Side-chain replacements in a nanobody against FliW

The starting design is a nanobody modelled against the flagellar assembly protein FliW from Deefgea. All structures and binding outcomes here are computer predictions, not measurements.

Target sequence: MQVYPSRFGQIEVDPETIIQFPLGIPGFEDCKNYKLLHEEKPNPKVLWLQSLDDAAVLFTLVETERLGLNYALTLSDAECQTIELTAPSDAKLFLILSRPEGGAISVNTNAPLVINLNTRKGLQKIDVKADIVFRNA

Starting nanobody: EVQLQASGGGLVQAGGSLRLSCAASRSIDNILADGWYRQAPGKQRELVASIDGGIPTDYPDSVKGRFAISRDNAENTVYLQMNSLKPEDTAVYYCNTFNDKLENFWGQGTQVTVSS

The predicted pose of the binder on its target:
Amino acid sequence: MQVYPSRFGQIEVDPETIIQFPLGIPGFEDCKNYKLLHEEKPNPKVLWLQSLDDAAVLFTLVETERLGLNYALTLSDAECQTIELTAPSDAKLFLILSRPEGGAISVNTNAPLVINLNTRKGLQKIDVKADIVFRNA
Amino acid sequence: EVQLQASGGGLVQAGGSLRLSCAASRSIDNILADGWYRQAPGKQRELVASIDGGIPTDYPDSVKGRFAISRDNAENTVYLQMNSLKPEDTAVYYCNTFNDKLENFWGQGTQVTVSS
Repeated sequence: MQVYPSRFGQIEVDPETIIQFPLGIPGFEDCKNYKLLHEEKPNPKVLWLQSLDDAAVLFTLVETERLGLNYALTLSDAECQTIELTAPSDAKLFLILSRPEGGAISVNTNAPLVINLNTRKGLQKIDVKADIVFRNA
Repeated sequence: EVQLQASGGGLVQAGGSLRLSCAASRSIDNILADGWYRQAPGKQRELVASIDGGIPTDYPDSVKGRFAISRDNAENTVYLQMNSLKPEDTAVYYCNTFNDKLENFWGQGTQVTVSS
């Protein structure tokens, strides 16, 4: 266990739970190590991706499945190598919630994070065209 | 359609307090964030308080520690408690709620005027 500063104070992190972004996230390329956090309640609505390299860097995420979004995307061989993805079912997709310039909450649905939960490696894939289906059943 | 109604504004002396209310016409399912924003004449709208699970946001230094947001789900109402008010807090205040269908709901605004 190792202690890191975060937007939530000091946090203890099991090294086996660290998520790596080998190429970083666009605009934050120097931040490669992250901890995925959530409120301790059942079925939390959002998740936090806290940089362990810069405590001020935090992304608020929502899982695309929670939004009813259906992505028909293909990762290149290089992208699959980057996150060591061997089965499609091992990847989860997340969207970043942001408030640019103090405006309304914005979500770029064309730039999901793709995280391989088995290897704990992720990337952001840009310029994705998605079939957006809201599930309201 | 859901309608948000902001109220509670008015004229108050510097150093005073106000509590703003934002009532929804019916419940909003699967809320991800609530926010209060303000806009003074000739200025850009800015966020002054939020319930959002930590979306990275720069609040104006002038409001830090003085404003508190809360939600009463039984009343479908969001509140903004404003303390130690200053003339620079004079603005129209707008409430906003964001849900998991990526919808932003806005109130029509309530005027707050702080006299020196």

Residues are numbered sequentially along each chain, not by an antibody scheme. The binder's CDR1 lies against target Lys45. CDR2 covers strand residues Trp48, Leu58, Thr60 and Leu97, and its Asp52 forms a salt bridge with target Arg99. CDR3 meets target Leu67, Ile105, Val107 and Phe134, while framework residues Tyr37, Leu47 and Trp106 rest against the target loop carrying Arg99, Gly103 and Ala104.

Each trial makes replacements in the binder's parent sequence, meaning the best design so far.

1. Isoleucine 31 (CDR1) hydrogen-bonds through its backbone to target Lys45, and lysine 101 (CDR3) rests on target Phe134. Up, down or flat: binding after isoleucine 31 to valine and lysine 101 to arginine?

Prediction: Up, and this becomes the parent sequence. Val31 only grazes Lys45, and Arg101 has no stable partner. Elsewhere, binder Asp34 and Ile51 gain backbone hydrogen bonds to target Arg99, Tyr37 loses its bond to it, and Asp52 bonds to target Thr60. The benefit may come from this resettling.

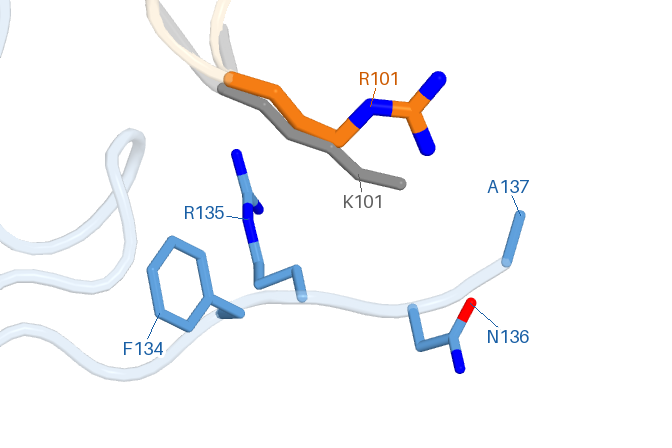
Lysine 101 to arginine near target Phe134 and Arg135, with the old side chain gray, the new one orange and target residues blue. Throughout, dashed lines are the polar contacts of just the one model drawn; the text follows the consensus of the predictions, so the two can differ.

2. In CDR3, aspartate 100 brushes target Arg66 and Leu67, and leucine 102 packs against target Leu67 and Val107. Do aspartate 100 to tyrosine and leucine 102 to histidine leave affinity intact?

Prediction: No, affinity drops sharply, and no reliable pose emerges. Polar histidine may suit that hydrophobic patch poorly, though the bulky tyrosine could also be responsible.

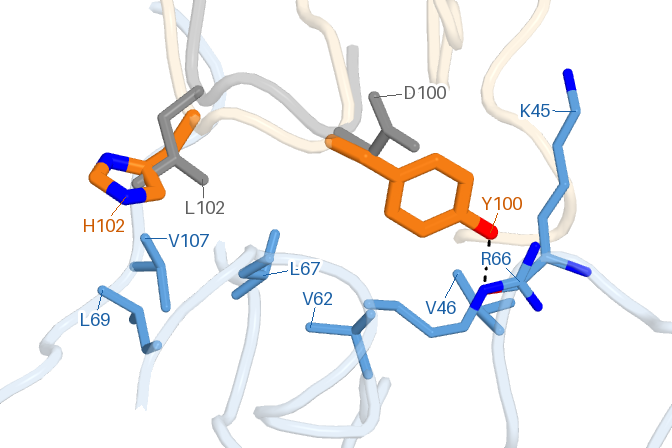
Aspartate 100 to tyrosine and leucine 102 to histidine, with target Arg66, Leu67 and Val107.

3. Aspartate 34 (CDR1) has a backbone hydrogen bond to target Arg99. Asparagine 104 (CDR3) lies on target Ala104 and bonds to the backbone of Ile105. Are aspartate 34 to tryptophan and asparagine 104 to aspartate together enhancing, neutral or detrimental?

Prediction: Strongly detrimental, leaving the placement uncertain. Tryptophan may crowd the interface, and aspartate cannot donate a hydrogen bond as asparagine does.

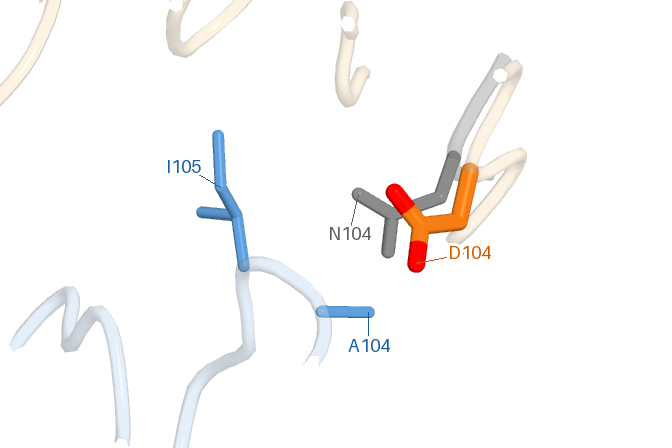
Asparagine 104 to aspartate, overlaid on the parent's pose beside target Ala104 and Ile105.

4. Aspartate 58 (CDR2) forms a salt bridge with target Arg7, while arginine 101 has no lasting contact. With aspartate 58 to glutamine and arginine 101 to glutamate, does the variant bind more strongly?

Prediction: No, it appears comparable, so the parent sequence stays. Gln58 skims target Arg7 and Arg99, Glu101 skims target Arg135, and binder Asp100 gains a backbone hydrogen bond to Arg135. The salt bridge seems dispensable, unless the new bond compensates.

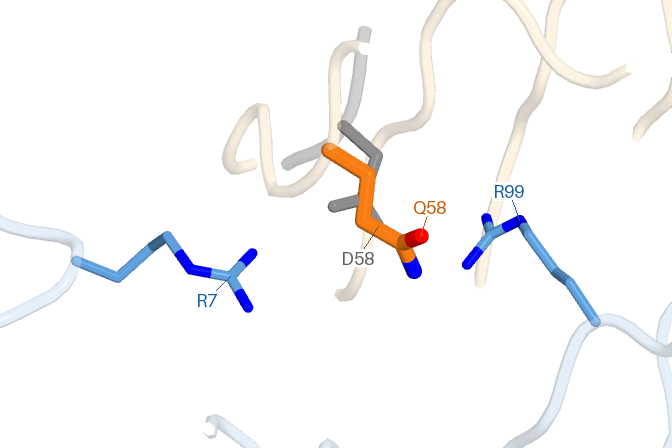
Aspartate 58 to glutamine, with target Arg7 and Arg99.

5. In CDR1, asparagine 30 lightly touches target Lys45, and leucine 32 sits on target Val62. Which way does binding go after asparagine 30 to glutamate and leucine 32 to glutamine?

Prediction: Far down, with no dependable pose. Glutamine puts a polar amide against a hydrophobic valine, a plausible cost, although the glutamate's share is unknown.

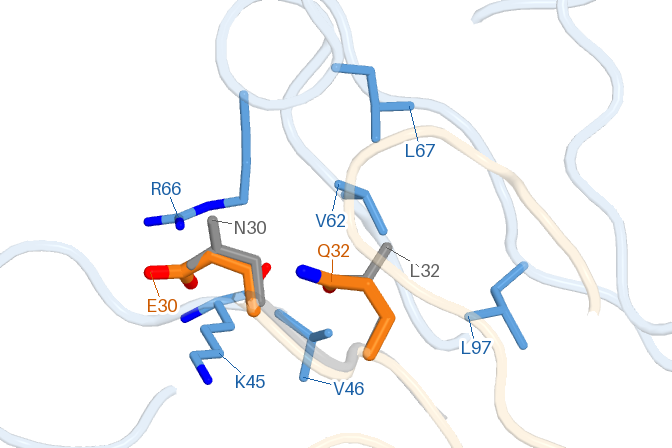
Asparagine 30 to glutamate and leucine 32 to glutamine, overlaid on the parent's pose near target Lys45 and Val62.

6. Leucine 32 contacts target Val62, and glycine 53 (CDR2) just reaches target Glu39, Val46 and Trp48. Does affinity survive leucine 32 to threonine and glycine 53 to serine?

Prediction: No, it falls steeply, and the binder cannot be placed with confidence. Threonine may be too short and polar, or position 53 may lack room for a side chain.

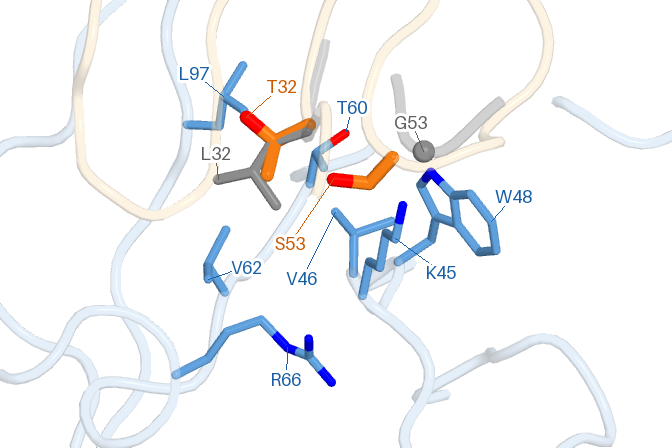
Leucine 32 to threonine and glycine 53 to serine, overlaid on the parent's pose near target Val46, Trp48 and Val62.

7. Leucine 32 rests on target Val62, and leucine 102 on target Leu67 and Val107. How would you classify leucine 32 to tyrosine with leucine 102 to isoleucine?

Prediction: Detrimental. Ile102 keeps the same partners, while Tyr32 spreads across target Lys45, Val46, Val62 and Leu97. Binder Tyr37 gains hydrogen bonds to target Arg99 and Gly103, but Ile51 loses Arg99 and Asp52 loses Thr60. The larger ring may nudge CDR2 out of place.

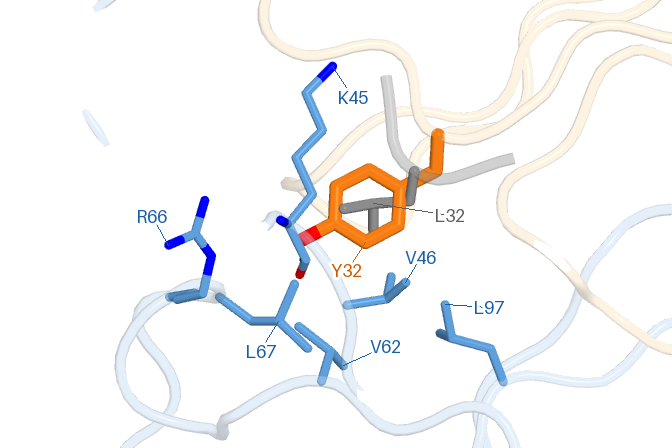
Leucine 32 to tyrosine among target Lys45, Val46, Val62 and Leu97.

8. Alanine 33 (CDR1) grazes target Leu97, Arg99 and Ile105, and phenylalanine 98 (CDR3) packs against target Leu97, Ile105 and Ser106. Do alanine 33 to tryptophan and phenylalanine 98 to leucine strengthen binding?

Prediction: No, binding appears much weaker, without a trustworthy pose. Tryptophan probably overfills the alanine's space, though this trial cannot separate the replacements.

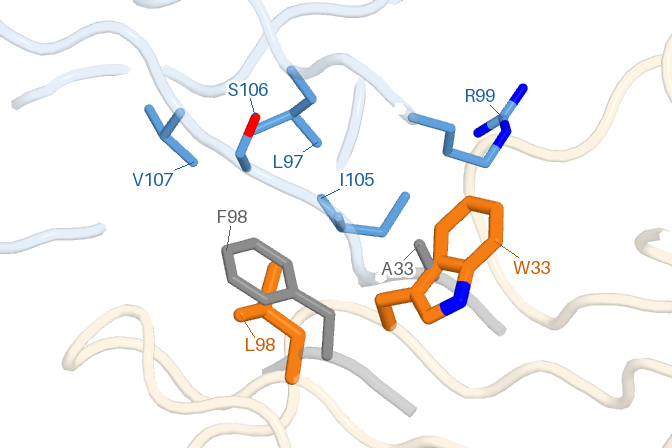
Alanine 33 to tryptophan and phenylalanine 98 to leucine, with target Leu97, Arg99 and Ile105.

9. Phenylalanine 98 covers target Leu97, Ile105 and Ser106. Up, down or flat: binding after phenylalanine 98 to asparagine alone?

Prediction: Far down, and the docking becomes uncertain. A small polar amide presumably cannot replace hydrophobic packing against Leu97 and Ile105.

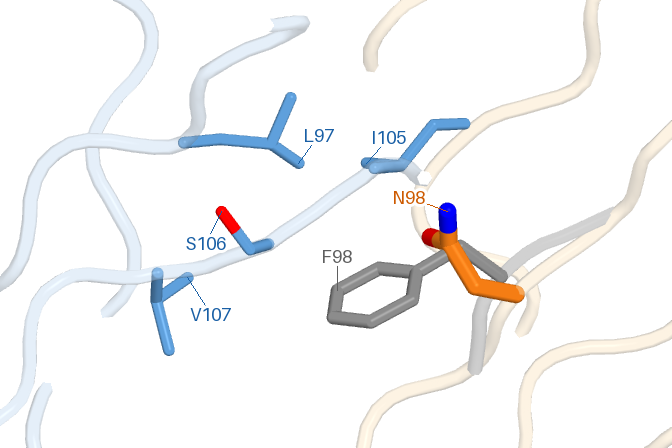
Phenylalanine 98 to asparagine, overlaid on the parent's pose near target Leu97, Ile105 and Ser106.

10. Serine 50 (CDR2) lies against target Arg99. Does serine 50 to histidine leave affinity intact?

Prediction: No, affinity drops. His50 hardly meets Arg99. Binder Asn30, Pro56 and Asp100 pick up target Lys45, Phe8 and Leu67 respectively, but Leu32 leaves Val62 and Asp52 leaves Thr60. The ring seems too large here and may shift the binder.

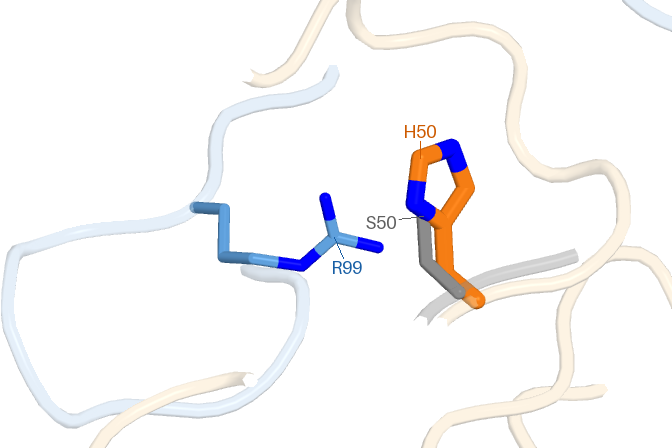
Serine 50 to histidine beside target Arg99, with the parent overlaid on the variant's pose.

11. Leucine 32 leans on target Val62, and glycine 53 skims target Glu39, Val46 and Trp48. Are leucine 32 to valine and glycine 53 to asparagine enhancing, neutral or detrimental?

Prediction: Strongly detrimental, with no convincing pose. Valine stays hydrophobic but has less reach, and asparagine may crowd the glycine's site. As in trial 6, either position could explain the loss.

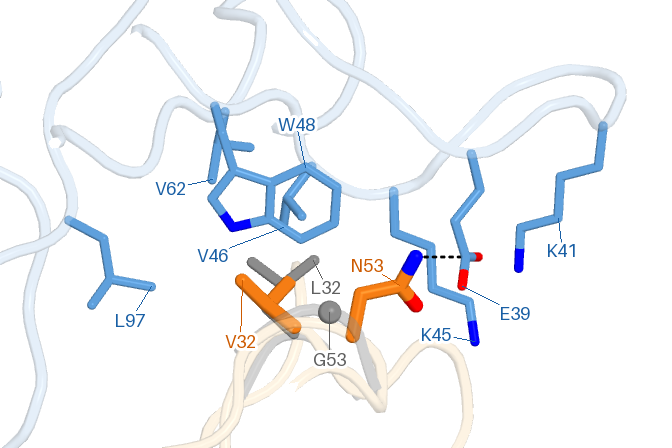
Leucine 32 to valine and glycine 53 to asparagine, with target Glu39, Val46, Trp48 and Val62.

12. Aspartate 34 bonds through its backbone to target Arg99, and phenylalanine 98 contacts target Leu97, Ile105 and Ser106. With aspartate 34 to serine and phenylalanine 98 to leucine, is binding stronger?

Prediction: Yes, it appears stronger, and both replacements enter the parent sequence. Ser34 keeps the backbone bond, and Leu98 still covers Leu97 and Ile105. Binder Gly54 and Asn96 gain hydrogen bonds to target Glu39 and Ile105 respectively, while Ile51 loses Arg99. Smaller side chains may seat better, though neither earns sole credit. Leucine's acceptance here points to tryptophan as the problem in trial 8.

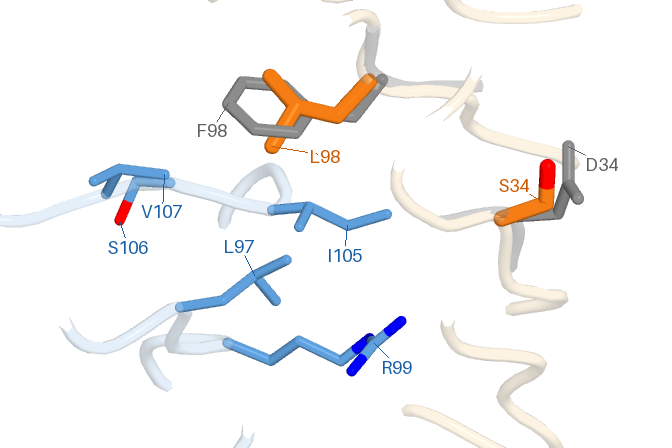
Aspartate 34 to serine and phenylalanine 98 to leucine, with target Leu97, Arg99 and Ile105.

13. Aspartate 58 pairs with target Arg7, and asparagine 104 touches target Ala104 and bonds to the Ile105 backbone. Where does binding go after aspartate 58 to tryptophan and asparagine 104 to phenylalanine?

Prediction: Far down. Trp58 finds no steady partner, Phe104 only brushes Ile105, and binder Asn96 also loses its hold on Ile105. Since trial 4 tolerated losing the salt bridge, the missing hydrogen bonds to Ile105 are the likelier cause.

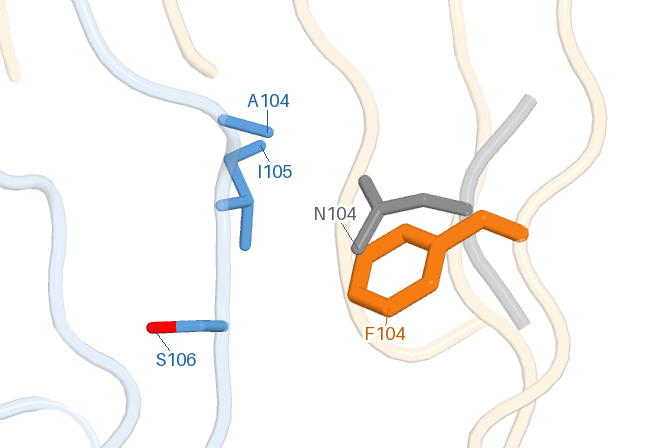
Asparagine 104 to phenylalanine, with target Ala104, Ile105 and Ser106.

14. Proline 56 (CDR2) makes glancing contact with target Phe8. Does proline 56 to leucine leave affinity intact?

Prediction: Affinity actually increases, giving a new parent sequence. Leu56 packs against target Arg7, Phe8 and Trp48, probably filling an aromatic patch that proline could scarcely reach. Binder Tyr37 and Ser50 gain hydrogen bonds to target Ile105 and Arg99 respectively, although the Gly54 bond and Asp58 salt bridge disappear.

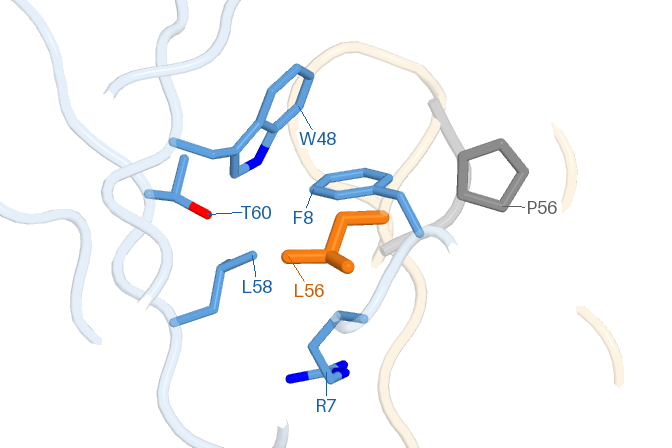
Proline 56 to leucine, with target Arg7, Phe8 and Trp48.

15. Isoleucine 55 (CDR2) rests on target Glu39 and Trp48, and leucine 102 on target Leu67, Val107 and Phe134. How would you classify isoleucine 55 to lysine with leucine 102 to valine?

Prediction: Detrimental. Lys55 lies along Phe8 and Trp48 without pairing with Glu39, and the shorter Val102 misses Phe134. Binder Leu32 gains target Lys45, but Asp100 loses its salt bridge there and Arg101 leaves Phe134. Thinner hydrophobic packing may explain the decline.

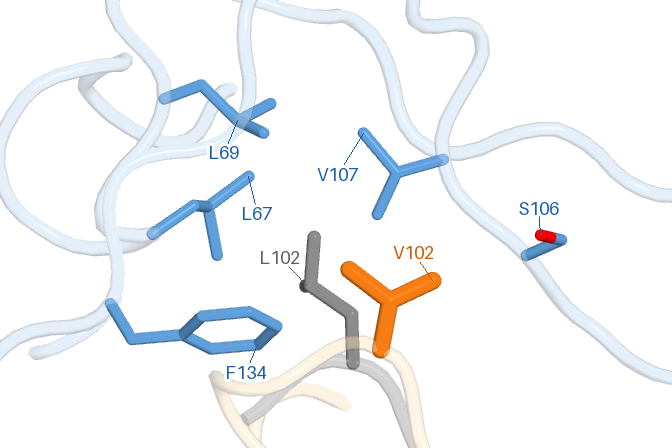
Leucine 102 to valine, with target Leu67, Val107 and Phe134.

The best design is the variant from trial 14, which carries Val31, Ser34, Leu56, Leu98 and Arg101. It has a confidently modelled interface and is predicted to bind far better than the start.

Final nanobody: EVQLQASGGGLVQAGGSLRLSCAASRSIDNVLASGWYRQAPGKQRELVASIDGGILTDYPDSVKGRFAISRDNAENTVYLQMNSLKPEDTAVYYCNTLNDRLENFWGQGTQVTVSS

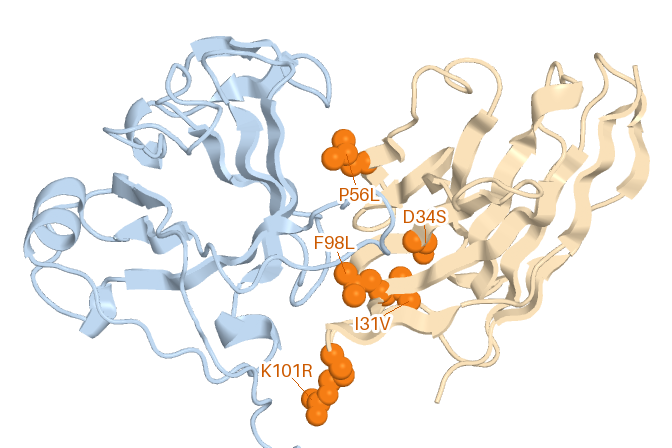
The final complex, with the target pale blue, the binder pale orange and side chains that differ from the start as orange spheres.

The predictions favor medium-sized hydrophobic side chains on this target's nonpolar patches. Binder Leu56, against Phe8 and Trp48, has the clearest support. Leu98 covers Ile105, Leu32 covers Val46 and Val62, Ile55 rests on Trp48, and Leu102 reaches Leu67, Val107 and Phe134.

They also favor compact polar partners: binder Ser50 and Asp52 for target Arg99, Asp52 for Thr60, and Asn104 for the Ile105 backbone, which Tyr37 also bonds to. The charges at binder positions 58 and 101 seem less important.

The clearest replacements to avoid are asparagine at binder position 98 and histidine at 50. Evidence from paired replacements also argues against tryptophan at 33 or 34 and against replacing Leu32, Gly53, Leu102 or Asn104.